# Side-chain swaps in a minibinder against a RelE/ParE toxin

A phenylalanine closed the target's chain, placing an aromatic ring at the tip of a binding site made of arginine-rich strands and their neighbouring loops. The target was a RelE/ParE family toxin from a gammaproteobacterial type II toxin-antitoxin system, and the binder was a helical design of 91 residues.

Target sequence: MAKYRVTICRSARKELEQLDPMILERIFPKIEALAENPYPPGCLKIQGQKNLWRIRVGDYRVIYSVSEEEKWVDIIAVRHRSKAYRF

Starting binder: MYSEKRMEELLNLAVKEYLKAEEENKKEYPGNEASEDDRMDSIGLFFRFFAIDNGIYLEEDKEGDEEMIEFASSIFEKFLKKIEEIEKARQ

Folding the sequences together gives this model.
Amino acid sequence: MAKYRVTICRSARKELEQLDPMILERIFPKIEALAENPYPPGCLKIQGQKNLWRIRVGDYRVIYSVSEEEKWVDIIAVRHRSKAYRF
Amino acid sequence: MYSEKRMEELLNLAVKEYLKAEEENKKEYPGNEASEDDRMDSIGLFFRFFAIDNGIYLEEDKEGDEEMIEFASSIFEKFLKKIEEIEKARQ
Repeated sequence: MAKYRVTICRSARKELEQLDPMILERIFPKIEALAENPYPPGCLKIQGQKNLWRIRVGDYRVIYSVSEEEKWVDIIAVRHRSKAYRF
Repeated sequence: MYSEKRMEELLNLAVKEYLKAEEENKKEYPGNEASEDDRMDSIGLFFRFFAIDNGIYLEEDKEGDEEMIEFASSIFEKFLKKIEEIEKARQ
């Protein structure tokens, strides 16, 4: 039985706190579900980075890292699709 | 230094590493290829972390100065155009 510890890094927490509560209600269950399966249908492996993945929740992207060794999922960023890779 | 020579070096490196990472990802995760909707996520997130790793962007909630931001943005625009050209040539 795979069970992963899920944490949310500081910058991702700030991003979540700024979201509309209705959007948060859609995102949080998907984040929590990563504890049971960090590779849900529709997940994307981010190339060029070890252990980095992304899921979509509506127009939002949740970027996370997975350590299989430590059974740990860390939420790195939560961004609207139009801002997911802004500089 | 934000020189034109460094920009060209970083652009060439980004393209080379992106194509290598794309190949490795297809081998390691053969069922997890980017769809059209995923493509910009793949390209953009790759470059974001590439830029951090190469010291032309800051991680987390820190901001670089305007010169750093403009430098990284210029490289990204050229990078995206180059990847699009390569992908079109494969069709």

Nothing here was measured: both the structures and the binding outcomes were computational estimates. Each variant was made from the best design so far, the incumbent, and compared with it.

1. F49K with D61Q was predicted to impair binding. The binder's Phe49, in helix 2, had rested against target Gln49 and Leu52, while its loop residue Asp61 had no lasting contact. The variant could not be placed reliably. Putting a charge beside a leucine was the likelier fault, though the swaps were not separated.

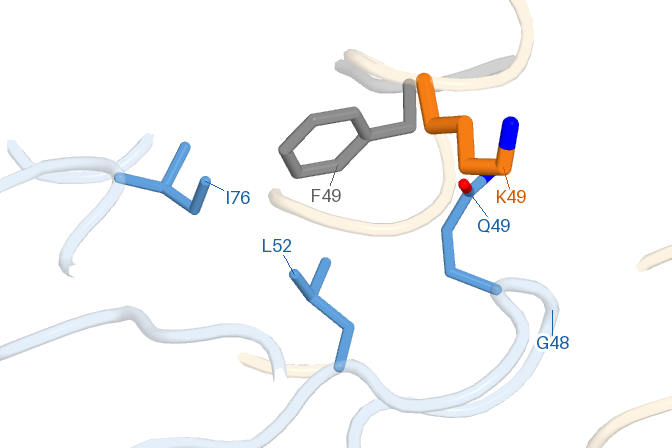
F49K laid onto the earlier pose, with the old side chain gray, the new one orange, and target residues including Gln49 and Leu52 blue. Throughout, dashed lines are the polar contacts of just the one model drawn; the discussion ignores those that don't recur across predictions.

2. With A21Y, computed binding went down. Ala21, in the binder's first helix, had touched target Gln47. No dependable arrangement emerged for the tyrosine, whose ring may have been too large for that space.

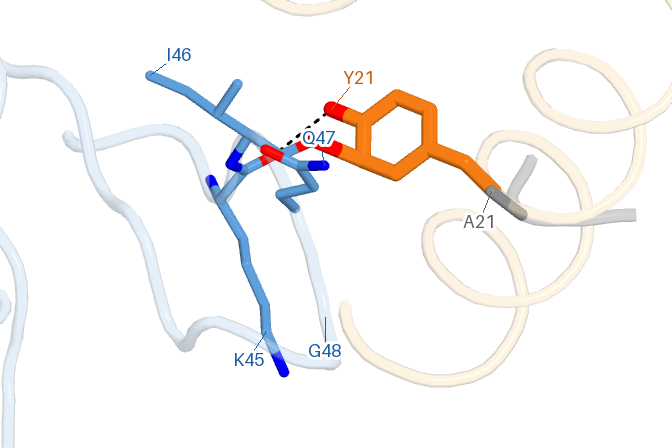
A21Y beside target Lys45, Ile46, Gln47 and Gly48.

3. N32G left computed binding about level and was not kept. The binder's loop residue Asn32 had touched target Leu44 and hydrogen-bonded to the backbone of Cys43 and Lys45. Glycine gave these up, but gains elsewhere may have compensated, including hydrogen bonds from binder Glu22 and Glu33 to target Gln47.

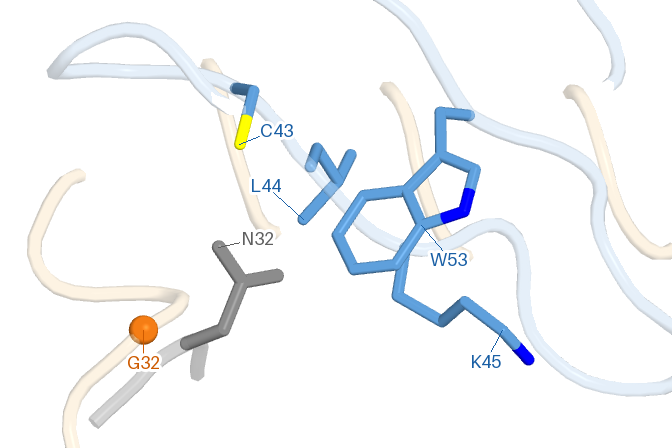
N32G with target Cys43, Leu44, Lys45 and Trp53.

4. The modelled interface deteriorated sharply under Y29E and F49A. The binder's loop residue Tyr29 had lain against target Lys45 and Trp53, and its Phe49 against target Gln49 and Leu52. Removing both rings plausibly cost too much packing surface, although the new pose was too uncertain to show it.

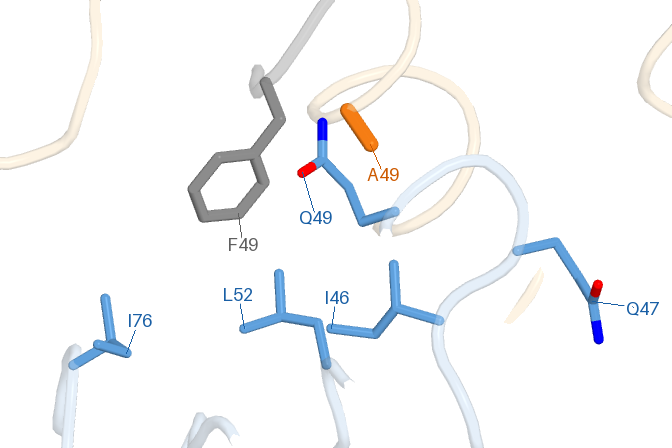
F49A near target Ile46, Gln49 and Leu52.

5. D41K plus F76R was far inferior by the score. In binder helix 2, Asp41 had formed salt bridges with target Arg54 and Arg61; in helix 3, Phe76 had met the target's terminal Phe87. No trustworthy pose resulted. Lysine would be expected to repel the arginines, and losing the aromatic contact may also have hurt.

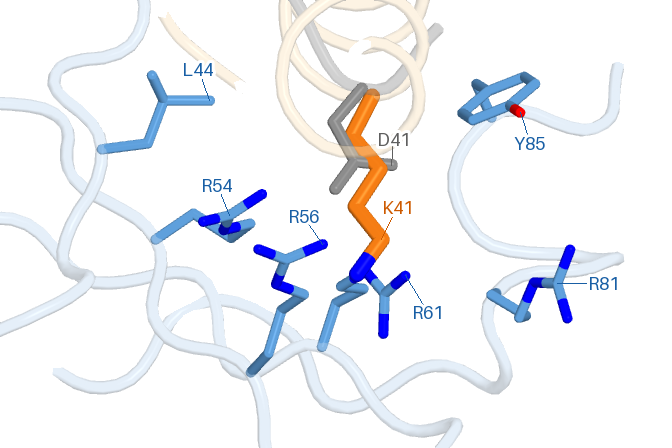
D41K laid onto the earlier pose among target Arg54, Arg56, Arg61 and Arg81.

6. Computed binding fell with D41F and R48V. The first swap removed the acid facing target Arg54 and Arg61. The second removed helix 2's Arg48, which had sat near target Arg79, touched Phe87 and hydrogen-bonded to the backbone of Arg86. The new contacts were unresolved, but phenylalanine could not have replaced the salt bridges.

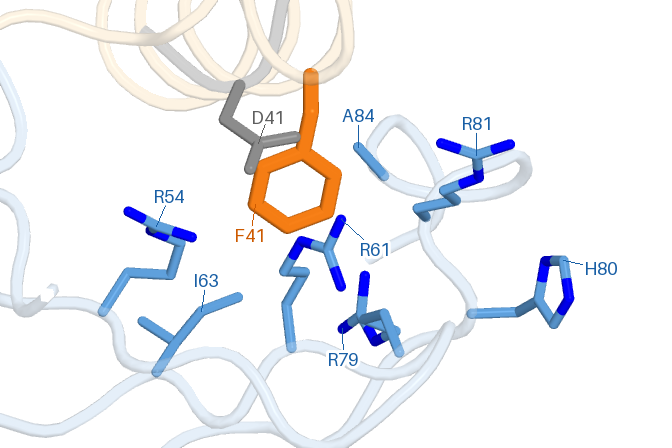
D41F with target Arg54, Arg61, Ile63 and Arg79.

7. Together, N25A and N32D were predicted to impair binding. Asn25, in binder helix 1, had touched target Gln47, and binder Asn32 had bonded to the backbone of the same target loop. The variant's placement was uncertain. Since glycine had been tolerated at position 32, the added charge or the trimming of Asn25 seemed likelier causes than the loss of Asn32 itself.

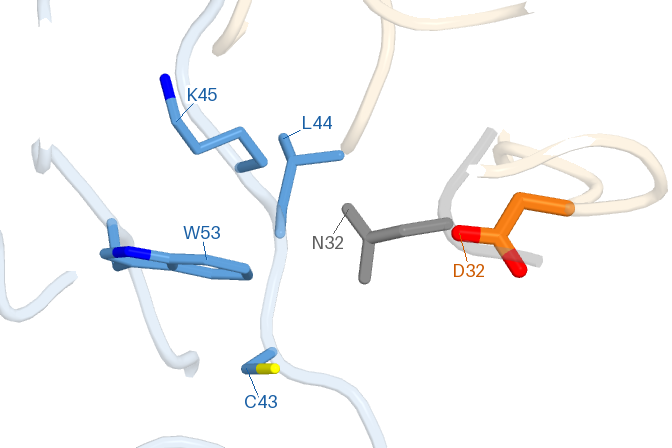
N32D laid onto the earlier pose beside target Cys43, Leu44 and Lys45.

8. F47W made little difference by the score, so the starting design remained the incumbent. Phe47, in binder helix 2, had leaned on target Phe87, whereas tryptophan only grazed Tyr85 and Phe87. The larger ring apparently added no useful packing.

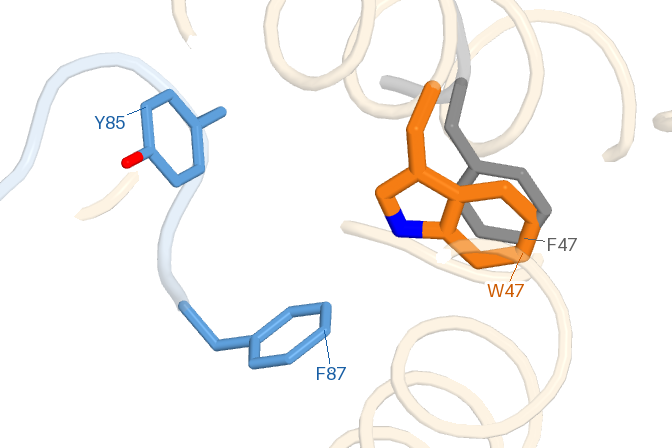
F47W next to target Tyr85 and Phe87.

9. The modelled interface improved with G44A and R48L, and both helix 2 swaps were carried forward. Binder Gly44 had only brushed target Tyr85, while alanine's methyl group settled against it. Leu48 gave up the hydrogen bond to target Arg86 but kept contact with Phe87 and removed a positive charge near Arg79. Closer packing, a steadier helix or less repulsion could each have helped; neither swap was tested alone.

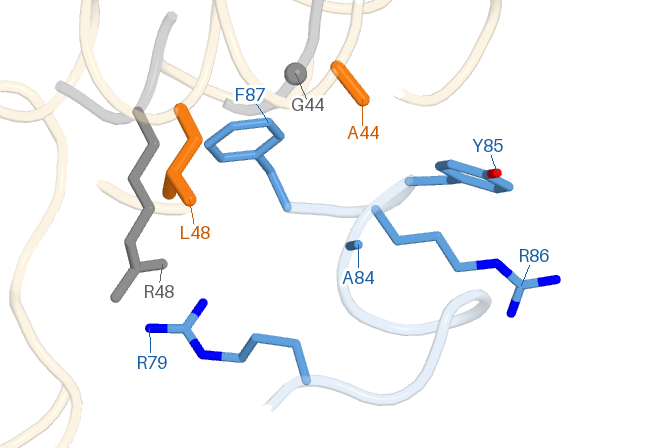
R48L and G44A with target Arg79, Tyr85, Arg86 and Phe87.

10. D41F paired with F47L sent computed binding far down. In the new incumbent, binder Asp41 had bridged target Arg54 and Arg61 and hydrogen-bonded to Tyr85, while binder Phe47 touched target Phe87. The variant found no convincing fit. Losing the acid was again a plausible cause, with the leucine's share unknown.

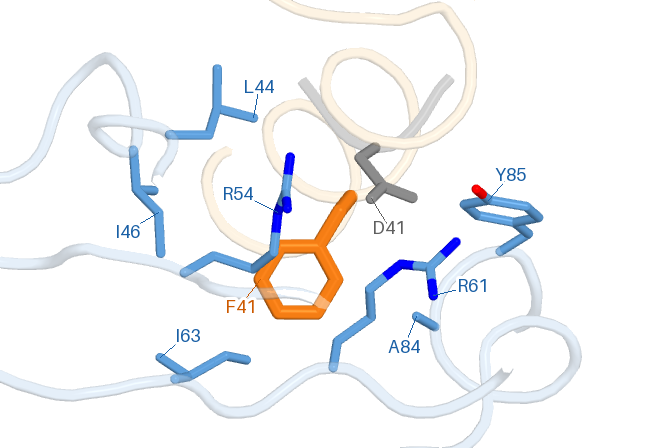
D41F laid onto the earlier pose near target Arg54, Arg61 and Tyr85.

11. With N25R and D38E, the modelled interface deteriorated badly. Binder Asn25 had contacted target Gln47, and helix 2's Asp38 had paired with target Arg54 and Arg56. No reliable geometry was available afterwards. Glutamate kept the charge but may have reached too far, or the added arginine may have suited this basic surface poorly.

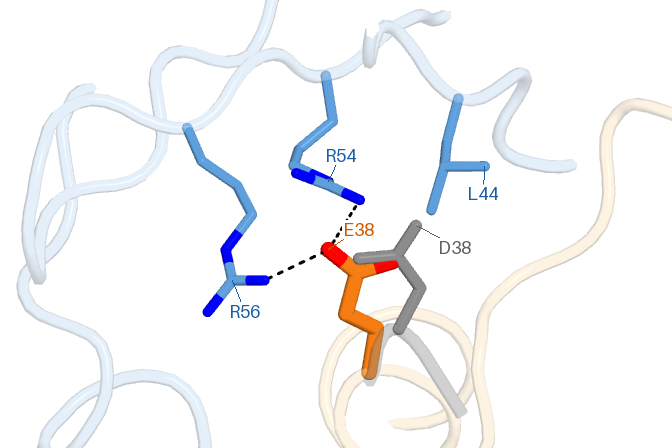
D38E facing target Leu44, Arg54 and Arg56.

12. D41L and F76L were predicted to impair binding severely. Leucine could supply neither binder Asp41's salt bridges nor the ring that binder Phe76 had set against target Phe87, and the pose became uncertain. Every replacement of Asp41 had now accompanied a decline, suggesting that the acid mattered, although each had come with a second swap.

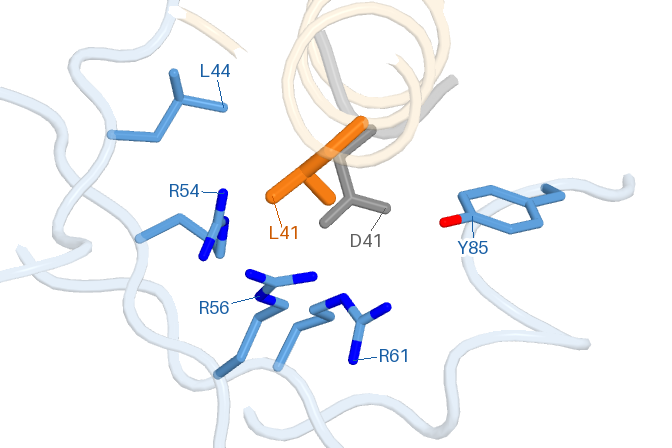
D41L laid onto the earlier pose beside target Arg54, Arg61 and Tyr85.

13. A21S with L58P was superior by the score and became the incumbent. Binder Ser21 kept alanine's contact with target Gln47 and added a hydrogen bond, while binder Tyr18 and Phe46 also gained contact with that glutamine. A small polar group may have fitted where tyrosine had not. Pro58 made no lasting target contact, but it could have contributed by stiffening its binder loop.

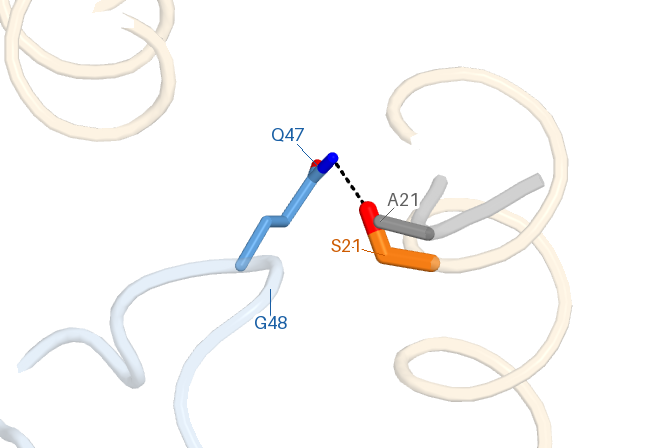
A21S with target Gln47 and Gly48.

14. Computed binding held about steady under Y57K and E87R, and neither was retained. The binder's loop residue Tyr57 had touched target Phe87 and hydrogen-bonded to the backbone of Arg86; lysine did neither. Binder position 87, in helix 3, had no steady contact before or after. The tyrosine seemed dispensable, perhaps because other contacts shifted, with binder Phe76 reaching target Tyr85.

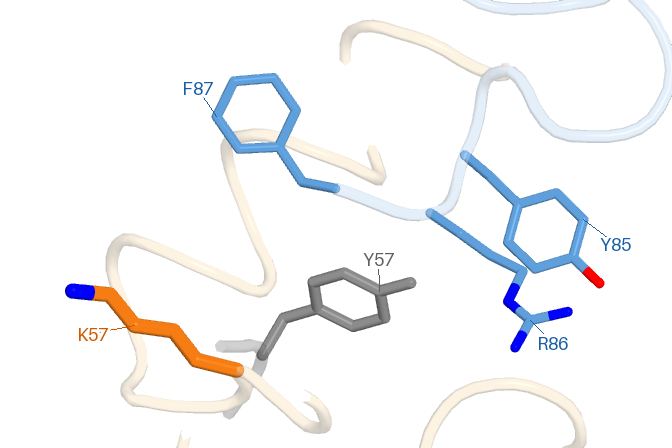
Y57K near target Tyr85, Arg86 and Phe87.

15. Computed binding went up with L45E, which was carried forward. Leu45, in binder helix 2, had lain against target Arg54 and Tyr85. Glutamate still lay along Arg54 and also formed a salt bridge to it, while binder Asp41 traded Arg54 for target Arg81. This lone swap probably helped by letting the binder's acids reach more of the arginine cluster.

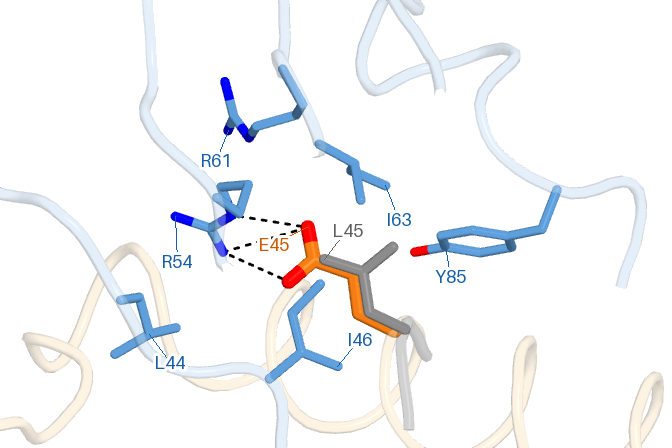
L45E among target Ile46, Arg54, Arg61 and Tyr85.

16. D38N was inferior by the score and was dropped. Asparagine kept the binder's contact with target Arg56, but the salt bridge to Arg54 became a neutral hydrogen bond. Binder Tyr18 also lost its backbone hydrogen bond with target Gln47. Because aspartate and asparagine are so alike in shape, the missing charge was the likely cause.

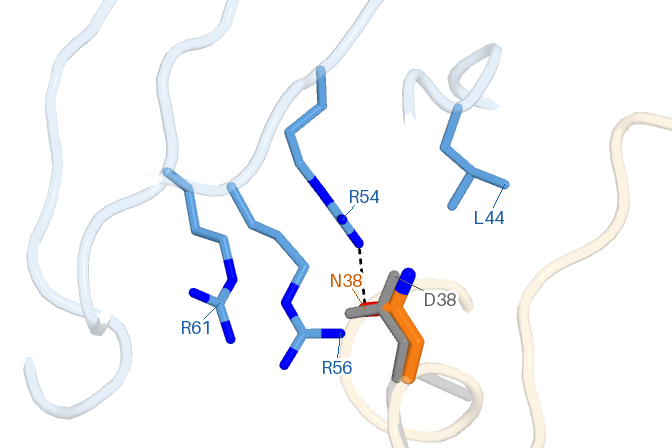
D38N beside target Arg54, Arg56 and Arg61.

The best design was variant 15, which carried A21S, G44A, L45E, R48L and L58P. It was far superior to the start by the score, and its interface was predicted with confidence.

Final binder: MYSEKRMEELLNLAVKEYLKSEEENKKEYPGNEASEDDRMDSIAEFFLFFAIDNGIYPEEDKEGDEEMIEFASSIFEKFLKKIEEIEKARQ

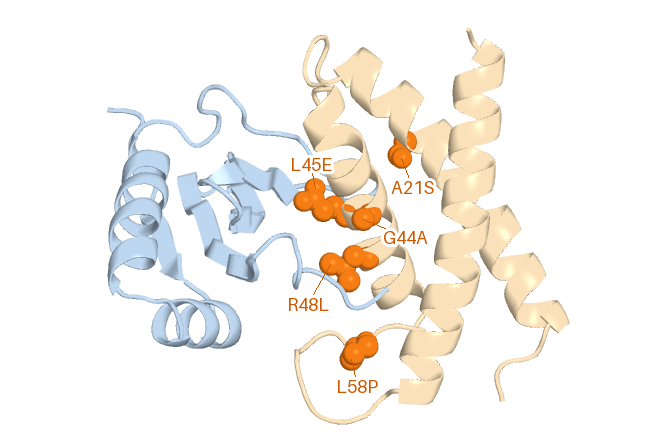
The final complex, with the target pale blue, the binder pale orange and the side chains that differ from the start as orange spheres.

Above all, the predictions favored an acidic face on binder helix 2: Asp38 and Glu45 against target Arg54, and Asp41 against target Arg61 and Arg81. Single swaps supported negative charge at positions 38 and 45, whereas the case for Asp41 rested on paired swaps.

Around those charges, the models favored nonpolar packing. Binder Ala44 met target Tyr85, and binder Phe47, Leu48 and Phe76 gathered around the target's terminal Phe87. The binder's Phe49 covered target Ile46, Leu52 and Ile63, and its Tyr29 lay against target Lys45 and Trp53. Facing target Gln47, binder position 21 did best with a small side chain, with serine offering a hydrogen bond.

The predictions argued against neutralizing or reversing the acids and against bulk at binder position 21. Less directly, they also argued against lengthening Asp38, replacing Asn25, or stripping the rings from binder positions 29, 49 and 76.